Q: An arginine sits in a loop near the N-terminus of this target, a bacterial BrnT family toxin. How does the starting antibody Fv meet it and the surrounding surface?

Target: MKRQSDFEWDSEKDKSNQKKHGVSFALAQLAFLDEHRVILEDLEHSRDEKRYYCLGRIADGIMTVRFTYRQDKIKIIGAGYWRKGKQIYERENKIHG

Starting Fv: VH: QVQLQQWGAGLLKPSETLSLTCAVYGGSSKDYSISWIRQPPGKGLEWIGEIDQSGNSNYNPSLKSRVTMSVDTSKNQFSLKVSSVTAADTAVYFCARSDQILSLIAVWGKGTTVTVSS VL: QSVLTQPPSASGTPGQRVSISCSGSSSLLEGNVVWWYQQLPGTAPKLLIFNNDVRPSGVPDRFSGSKSGTSASLAISGLRSEDEADYYCAAYDRSQSQTVFGTGTKVTVL

Co-folded model of the target and the binder:
Amino acid sequence: MKRQSDFEWDSEKDKSNQKKHGVSFALAQLAFLDEHRVILEDLEHSRDEKRYYCLGRIADGIMTVRFTYRQDKIKIIGAGYWRKGKQIYERENKIHG
Amino acid sequence: QVQLQQWGAGLLKPSETLSLTCAVYGGSSKDYSISWIRQPPGKGLEWIGEIDQSGNSNYNPSLKSRVTMSVDTSKNQFSLKVSSVTAADTAVYFCARSDQILSLIAVWGKGTTVTVSS
Amino acid sequence: QSVLTQPPSASGTPGQRVSISCSGSSSLLEGNVVWWYQQLPGTAPKLLIFNNDVRPSGVPDRFSGSKSGTSASLAISGLRSEDEADYYCAAYDRSQSQTVFGTGTKVTVL
Repeated sequence: MKRQSDFEWDSEKDKSNQKKHGVSFALAQLAFLDEHRVILEDLEHSRDEKRYYCLGRIADGIMTVRFTYRQDKIKIIGAGYWRKGKQIYERENKIHG
Repeated sequence: QVQLQQWGAGLLKPSETLSLTCAVYGGSSKDYSISWIRQPPGKGLEWIGEIDQSGNSNYNPSLKSRVTMSVDTSKNQFSLKVSSVTAADTAVYFCARSDQILSLIAVWGKGTTVTVSS
Repeated sequence: QSVLTQPPSASGTPGQRVSISCSGSSSLLEGNVVWWYQQLPGTAPKLLIFNNDVRPSGVPDRFSGSKSGTSASLAISGLRSEDEADYYCAAYDRSQSQTVFGTGTKVTVL
């Protein structure tokens, strides 16, 4: 079984993400707790290292979290609220609205 | 909203085999395991083991010789068997959904009380 | 064997702060995360704290977690009668591929 129970991230990228998107990577961890979360490979950016999106509900919104797997950790590399991520989440969970 | 429904025999005699079933409803259909945890009356939580949807399992070493877990993937049903029970196996038995990515036991069933007569 | 040790009990009066320690070996806790469960009488455990200090939605902010080296702590500020419960820390032991629960702490509200 593959197990990643901890998170890591670059503190400068976290600061930049907060400035650009109003979302901290600490908050982004909560998207992974959503039992209806959707994990997708980011095929456009998976060249040397596979990259993924986690689409998860946080409060009233569906957050898109960009991440990669590093040994036994999840490295968060970006996070925000994207309309496309919400649409995918709702379609995969058969939710309309 | 993941929901877990548990059932199985609640009263056993020494040397019998405990058999419990846990059905999983809702949530993502992928990337989860079922953990079994027990709690003797007035005591703490003891992890029994876990099994994923492919049948891969890990067992508490102290119980491994007596414990078997299985999965029926067509029904999303997970089973626990504990052989050769004694009064020490009297407990509330929980199934719980654990996240294969996070190693986190997040959602618990309501538990099944199992009593082994002396 | 991997063990997470908690005090067997803790108590306080309404409004006080109660802290519960969780300690274990460095191989279990250093570089690893701890989560916490609340078990109200007669019920199943419920996830209270995720990854050392993160509160899931619906958990009051008077519950907080922290971790330092080989020790983790759960704090309950503004103690209320409904907080009377058993509390367990937990961690995943990667070397043994098993979940380890703490020994449990009964919190009593006086």

A: Every structure and binding outcome here comes from computation, not from experiment. Numbering runs sequentially along each chain, with H: and L: marking the heavy and light chains and target residues left unprefixed.

That arginine, Arg3, forms a salt bridge with H:Glu50 and rests against H:Ser103 and L:Tyr92. Other salt bridges join H:Asp99 to Arg37 and L:Arg94 to Asp72. A hydrophobic patch of Phe7, Leu30, Phe32 and Leu33 is covered by H:Leu102 and by residues in and around CDR-L2.

Q: What happens when H:Asn58Phe, H:Gln100Asp and L:Arg55Tyr go in together?

A: The trio is predicted to bind far worse than the start. Beforehand, H:Asn58 in CDR-H2 has no stable contact, H:Gln100 in CDR-H3 grazes Lys2, Arg3 and Gln4, and L:Arg55 in CDR-L2 grazes Leu30. The variant cannot be placed reliably on the target, and no single swap can be blamed. The start remains the incumbent, the best design so far.

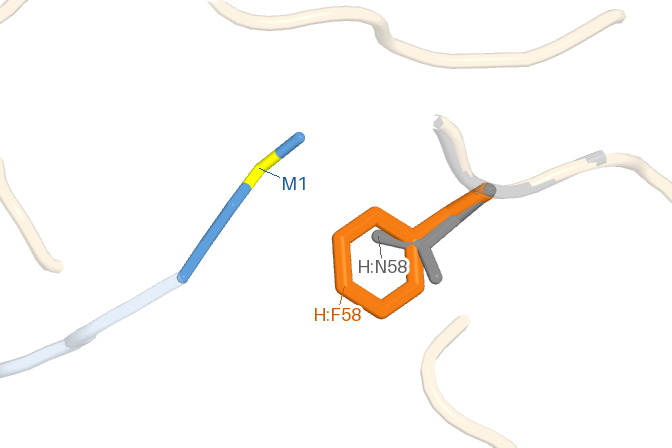
H:Asn58Phe near Met1, laid onto the earlier pose, with the old side chain gray, the new one orange and the target blue. The close-ups each come from a single predicted structure, whose polar contacts are dashed; a bond that most other predictions lack is treated as absent in the text.

Q: And L:Asn51Phe, in CDR-L2?

A: It is predicted to weaken binding sharply. The asparagine lightly touches Ser5, Asp6, Phe7 and Gln29, whereas the phenylalanine's position is uncertain. A rigid ring may fit poorly among these mostly polar neighbours.

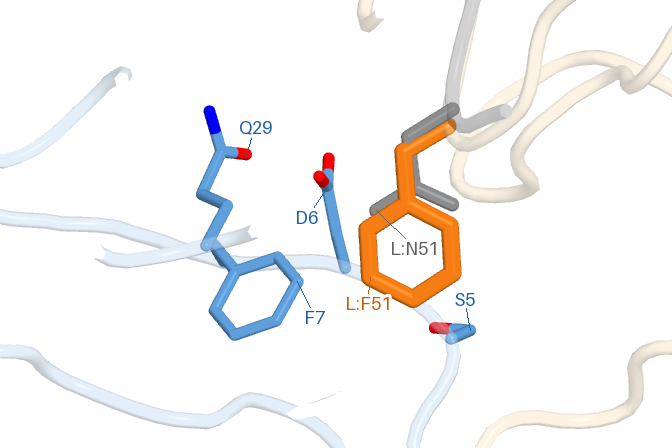
L:Asn51Phe with Ser5, Asp6, Phe7 and Gln29.

Q: How does H:Ile101Tyr fare in CDR-H3?

A: This variant is predicted to bind worse. The isoleucine's backbone hydrogen-bonds to that of Gln4, and no dependable arrangement emerges for tyrosine. Perhaps the longer aromatic side chain is hard to accommodate without moving the loop.

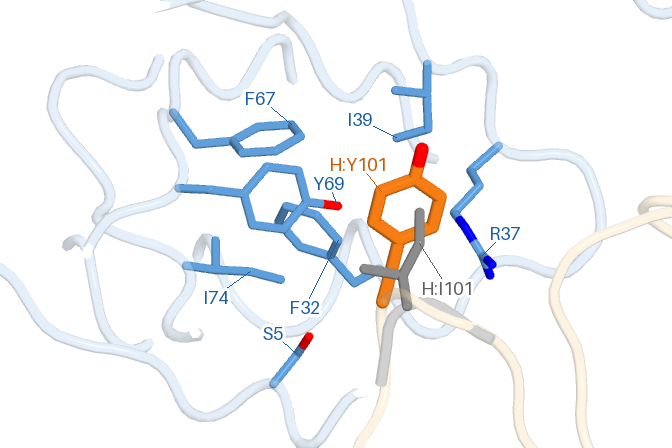
H:Ile101Tyr with Phe32, Arg37, Ile39, Tyr69 and Ile74 among its neighbours.

Q: What about H:Arg97Asn, at the base of that loop?

A: Predicted binding is far worse. The arginine only brushes Glu35, and the variant's contacts are unresolved. Losing a positive charge near that glutamate could matter, as could losing support for the loop, but so light a contact hardly explains the drop.

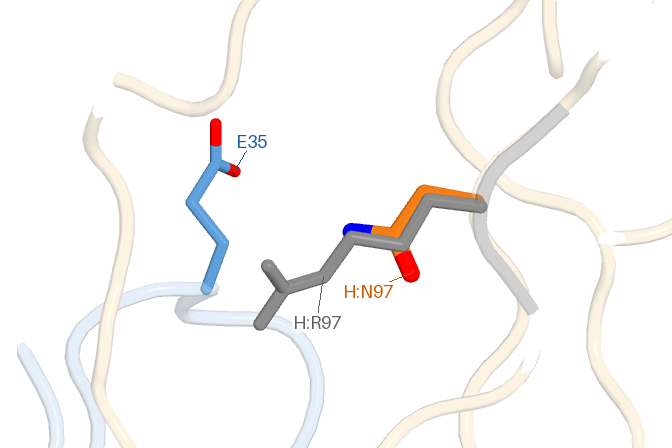
H:Arg97Asn near Glu35, laid onto the earlier pose.

Q: What does H:Asp99Asn do, also in CDR-H3?

A: The swap is predicted to weaken binding greatly. Aspartate forms the salt bridge with Arg37, and asparagine keeps roughly its shape without its charge. The new complex is too uncertain to inspect, but the comparison suggests that the charge matters.

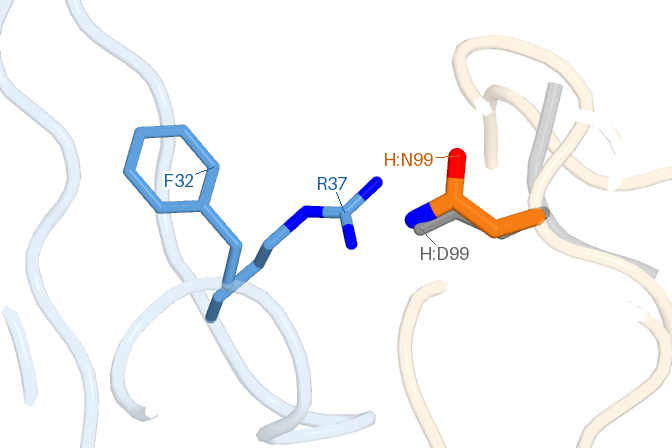
H:Asp99Asn near Phe32 and Arg37, laid onto the earlier pose.

Q: And H:Gln100Tyr, next door?

A: It is predicted to bind worse than the incumbent. Glutamine skims Lys2, Arg3 and Gln4, while tyrosine has no trustworthy placement. A bulky ring may be awkward against this N-terminal stretch.

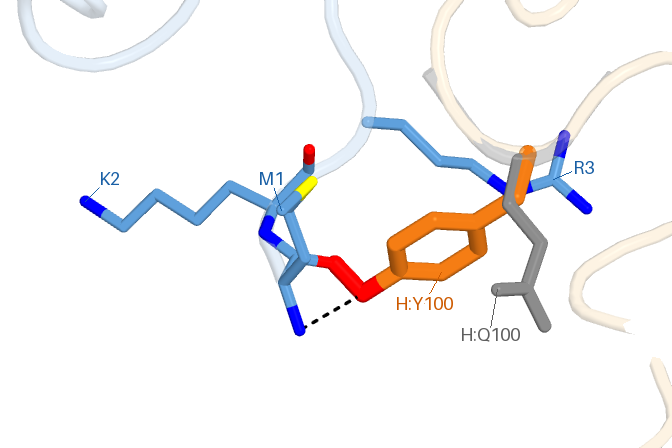
H:Gln100Tyr with Met1, Lys2 and Arg3.

Q: In CDR-L3, what comes of L:Arg94Lys?

A: Lysine is predicted to strengthen binding, and this variant becomes the incumbent. Arginine hydrogen-bonds to Ser5 and lies against Asp72, forming a salt bridge with it. Lysine keeps that bridge without the Ser5 bond. Its smaller charged group may pair with Asp72 more comfortably.

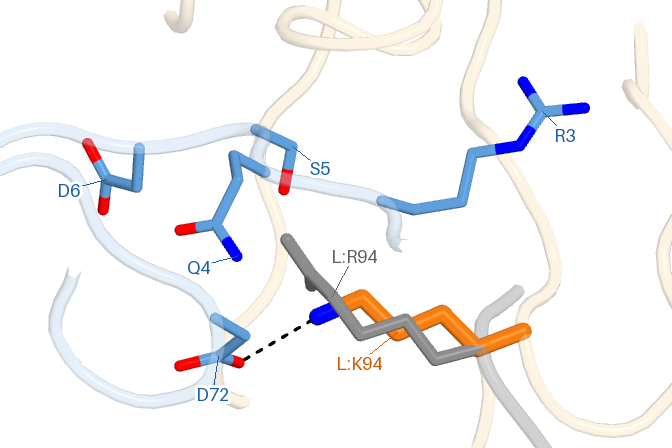
L:Arg94Lys with Arg3, Gln4, Ser5, Asp6 and Asp72.

Q: What if H:Ser98Thr is added in CDR-H3?

A: The result is predicted to bind better, so the incumbent now carries H:Thr98 and L:Lys94. Neither serine nor threonine has a lasting contact with the target. The branched side chain might steady the loop, though the contacts offer no explanation.

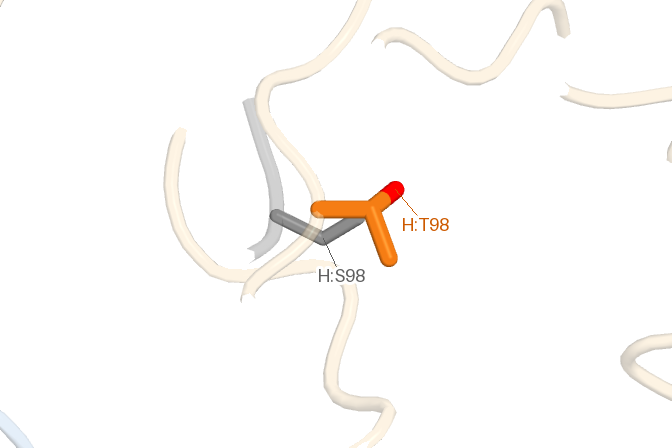
H:Ser98Thr, with no target residue close enough to draw.

Q: How about a trial combining H:Asp31Leu, H:Ser103Gly and L:Lys94Arg?

A: Together they are predicted to weaken binding severely. In the incumbent, H:Asp31 in CDR-H1 brushes Arg37 and Ile39, H:Ser103 in CDR-H3 leans on Arg3, and L:Lys94 pairs with Asp72. The variant has no reliable placement. Undoing the lysine swap probably costs something, and removing an acid near Arg37 may too, but their shares cannot be separated.

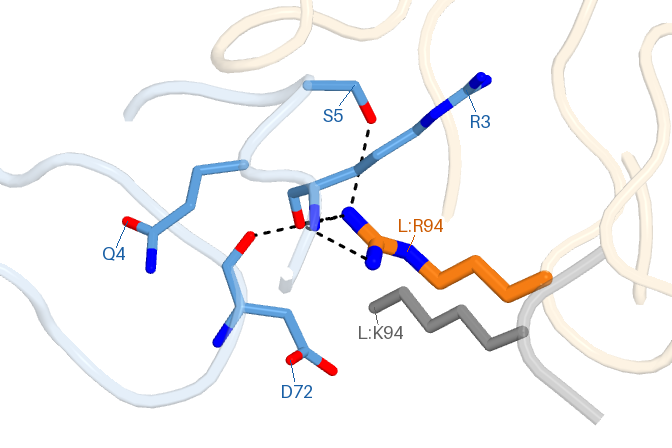
L:Lys94Arg with Arg3, Gln4, Ser5 and Asp72.

Q: And H:Ser103Gly and L:Lys94Arg with L:Val33Thr instead?

A: That set is predicted to bind worse than the incumbent. Glycine retains only a faint touch on Arg3, threonine in CDR-L1 sits against Asp6 as valine does, and arginine keeps the Asp72 bridge without lysine's packing. L:Asn51 gains a hydrogen bond to Gln29. Looser packing may outweigh that gain, although no swap is isolated here.

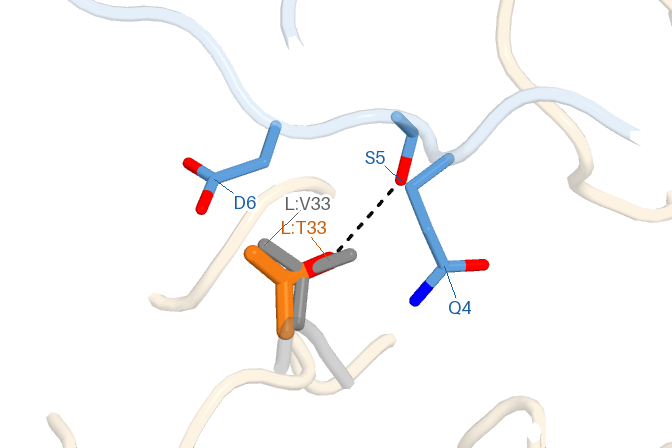
L:Val33Thr with Gln4, Ser5 and Asp6.

Q: What follows from H:Asp99Leu?

A: Binding is predicted to be far worse. Leucine trades the Arg37 salt bridge for contact with Leu33. H:Arg97 gains a bridge to Glu35 and H:Ile101 shifts from Ile39 to Phe32, while H:Ser103 leaves Arg3 and H:Val2 loses its backbone hydrogen bond to Glu35. Taken with the asparagine trial, this points to a need for negative charge opposite Arg37.

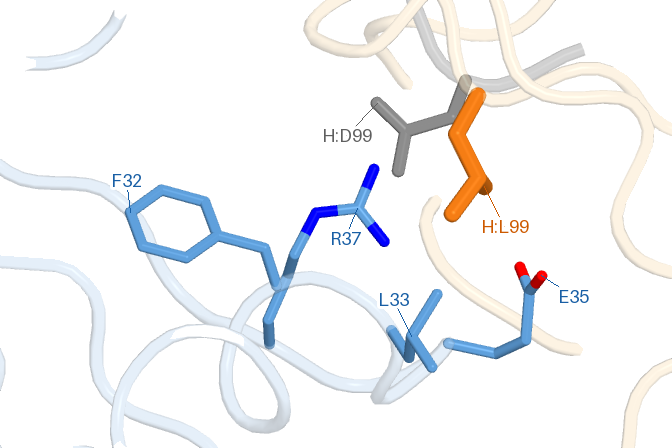
H:Asp99Leu with Phe32, Leu33, Glu35 and Arg37.

Q: What does the charge reversal L:Arg55Asp do?

A: It is predicted to weaken binding, though either residue merely grazes Leu30. Elsewhere, L:Gly31 and L:Val33 gain backbone hydrogen bonds to Ser5 and L:Asn51 bonds to Gln29, but H:Val2 loses its bond to Glu35 and H:Ile101 leaves Ile39. The effect may be indirect, through a shift in how the Fv sits.

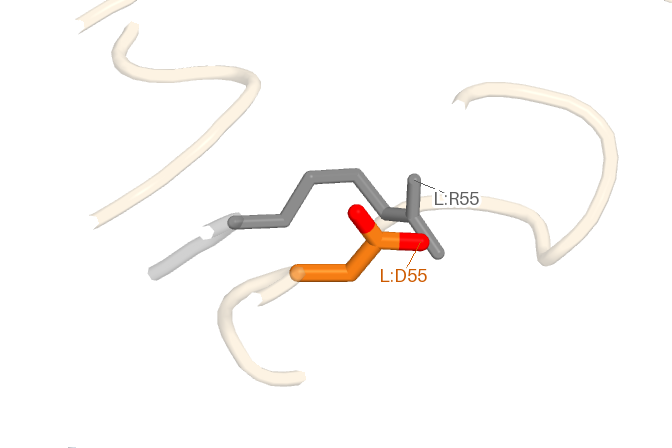
L:Arg55Asp, with no target residue near enough to show.

Q: How does L:Asn51Gln compare?

A: Predicted binding is about the same, and the incumbent stays. Where asparagine skims Ser5, Asp6 and Phe7, the longer glutamine hydrogen-bonds to Asp6 and lies against Phe7. L:Leu47 gains contact with Leu33, while the bond from H:Val2 to Glu35 goes. A flexible amide seems to be tolerated where phenylalanine is not.

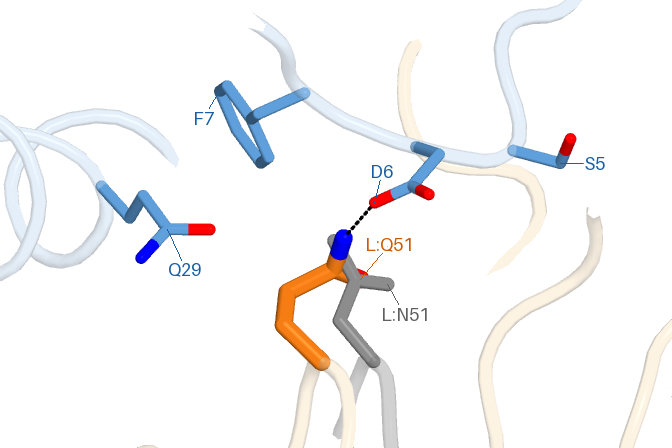
L:Asn51Gln with Ser5, Asp6, Phe7 and Gln29.

Q: What about H:Ile101Leu, H:Ser103Gly and L:Asn52Asp together?

A: They leave predicted binding essentially unchanged and are not kept. Isoleucine rests on Ile39, whereas leucine meets Gln4, Phe32, Tyr69 and Ile74 and makes a backbone hydrogen bond with Gln4. Glycine nearly lets go of Arg3, and neither L:Asn52 nor L:Asp52 in CDR-L2 holds a contact. H:Val2 loses its Glu35 bond and L:Lys94 its packing against Asp72, so gains and losses may cancel.

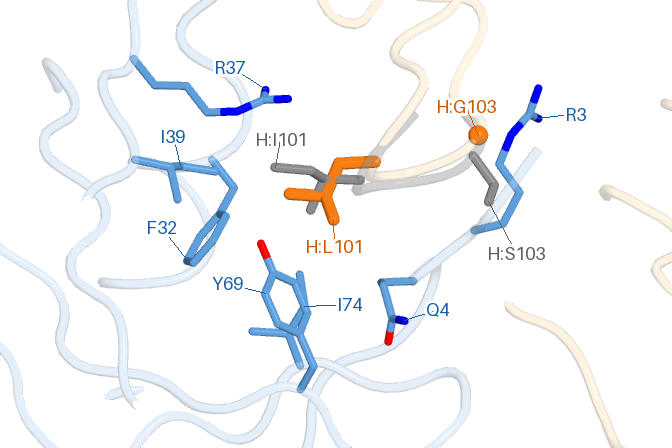
H:Ile101Leu and H:Ser103Gly with Arg3, Gln4, Phe32, Arg37, Ile39, Tyr69 and Ile74.

Q: And H:Ser29Phe, H:Gln100Leu and L:Asn51Gln together?

A: This combination is predicted to bind better, and all three swaps join the incumbent. H:Gln100 only brushes Arg3, but leucine nestles against Met1 and Arg3 and bonds backbone to backbone with Gln4. L:Gln51 again engages Asp6 and Phe7, while H:Phe29 in CDR-H1, like the serine, has no stable contact. H:Glu50 and H:Asp52 now meet Met1 and H:Ile101 reaches Phe32, although H:Ser28 loses its backbone bond with Glu35.

Since L:Asn51Gln alone is neutral, the leucine's nonpolar fit against the N-terminus is a plausible contributor, but no trial isolates it.

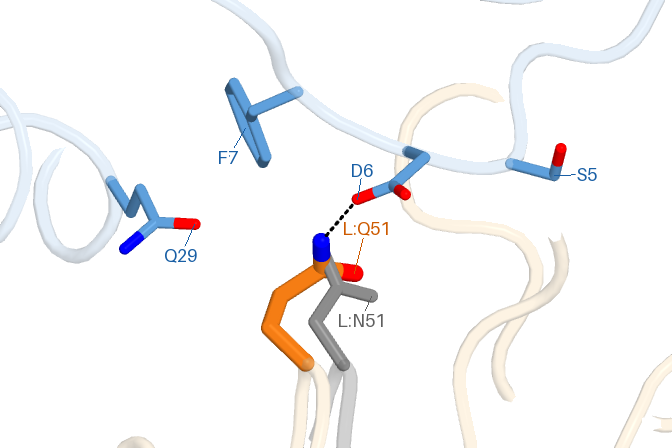
L:Asn51Gln beside Ser5, Asp6, Phe7 and Gln29.

Q: In CDR-H1, what does H:Tyr32Asp do?

A: The variant is predicted to bind about as well as the incumbent, which stands. Tyrosine lies against Arg37, aspartate scarcely reaches it, and H:Ile101 loses contact with Ile74. Attraction between the opposite charges might make up for the lost packing.

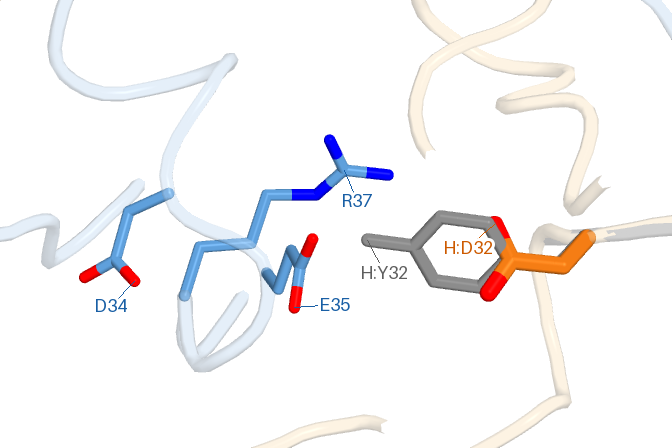
H:Tyr32Asp with Asp34, Glu35 and Arg37.

Q: And H:Ile51Leu, in CDR-H2?

A: Predicted binding holds level, so the swap is not carried forward. Both isomers just graze Met1. H:Asn56 picks up contact with Met1 as H:Ile101 loses Ile74, apparently an even exchange.

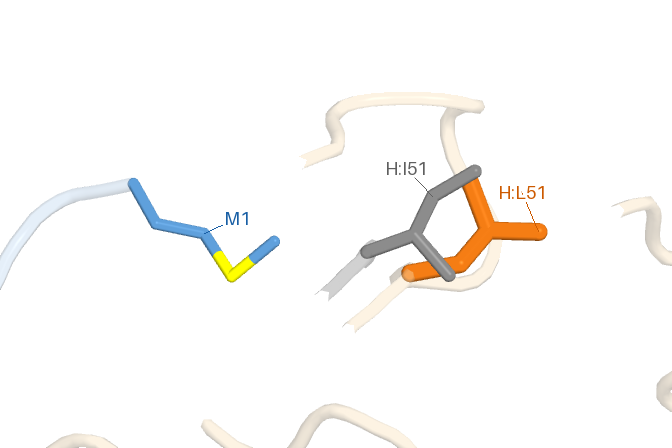
H:Ile51Leu near Met1.

Q: What happens with L:Pro56Phe, in CDR-L2?

A: It is predicted to weaken binding by a wide margin. Phenylalanine contacts Leu33 just as proline does, but L:Leu47 comes away from Leu33 and L:Val54 from Leu30. The larger ring, or the loss of proline's backbone constraint, may unseat these neighbours from the target's helix.

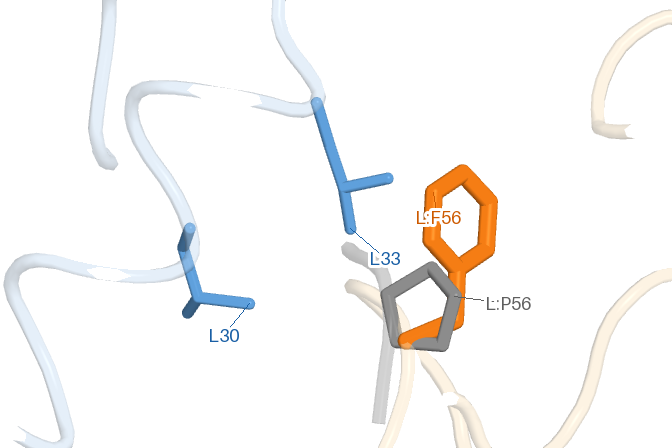
L:Pro56Phe with Leu30 and Leu33.

Q: Which design ranks highest overall?

A: The incumbent carrying H:Ser29Phe, H:Ser98Thr, H:Gln100Leu, L:Asn51Gln and L:Arg94Lys does. It is predicted to bind far better than the start, with moderate confidence in its modelled interface.

Final Fv: VH: QVQLQQWGAGLLKPSETLSLTCAVYGGSFKDYSISWIRQPPGKGLEWIGEIDQSGNSNYNPSLKSRVTMSVDTSKNQFSLKVSSVTAADTAVYFCARTDLILSLIAVWGKGTTVTVSS VL: QSVLTQPPSASGTPGQRVSISCSGSSSLLEGNVVWWYQQLPGTAPKLLIFQNDVRPSGVPDRFSGSKSGTSASLAISGLRSEDEADYYCAAYDKSQSQTVFGTGTKVTVL

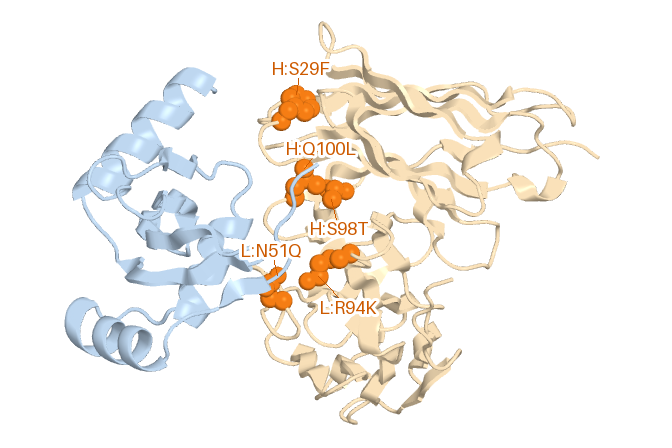
The final complex, with the target pale blue, the binder pale orange and side chains that differ from the start as orange spheres.

Q: So what does this target want from a binder?

A: The predictions favor matched charges around a closely fitted hydrophobic patch. The clearest case is H:Asp99 opposite Arg37. L:Lys94 is preferred to arginine opposite Asp72, and H:Glu50 pairs with Arg3, although no trial varies it.

In CDR-H3 they favor aliphatic side chains: H:Leu100 on Met1 and Arg3, H:Ile101 on Phe32, Ile39 and Ile74, and H:Leu102 on Phe7, Phe32 and Leu33. H:Thr98 helps without steady contact. On the light chain, L:Leu47, L:Phe50, L:Val54 and L:Pro56 cover the helical Leu30 and Leu33, and an amide such as L:Gln51 suits the edge by Asp6.

They disfavor neutralizing H:Asp99, replacing H:Arg97 with asparagine, reversing the charge of L:Arg55, and putting aromatic rings at H:100, H:101, L:51 or L:56.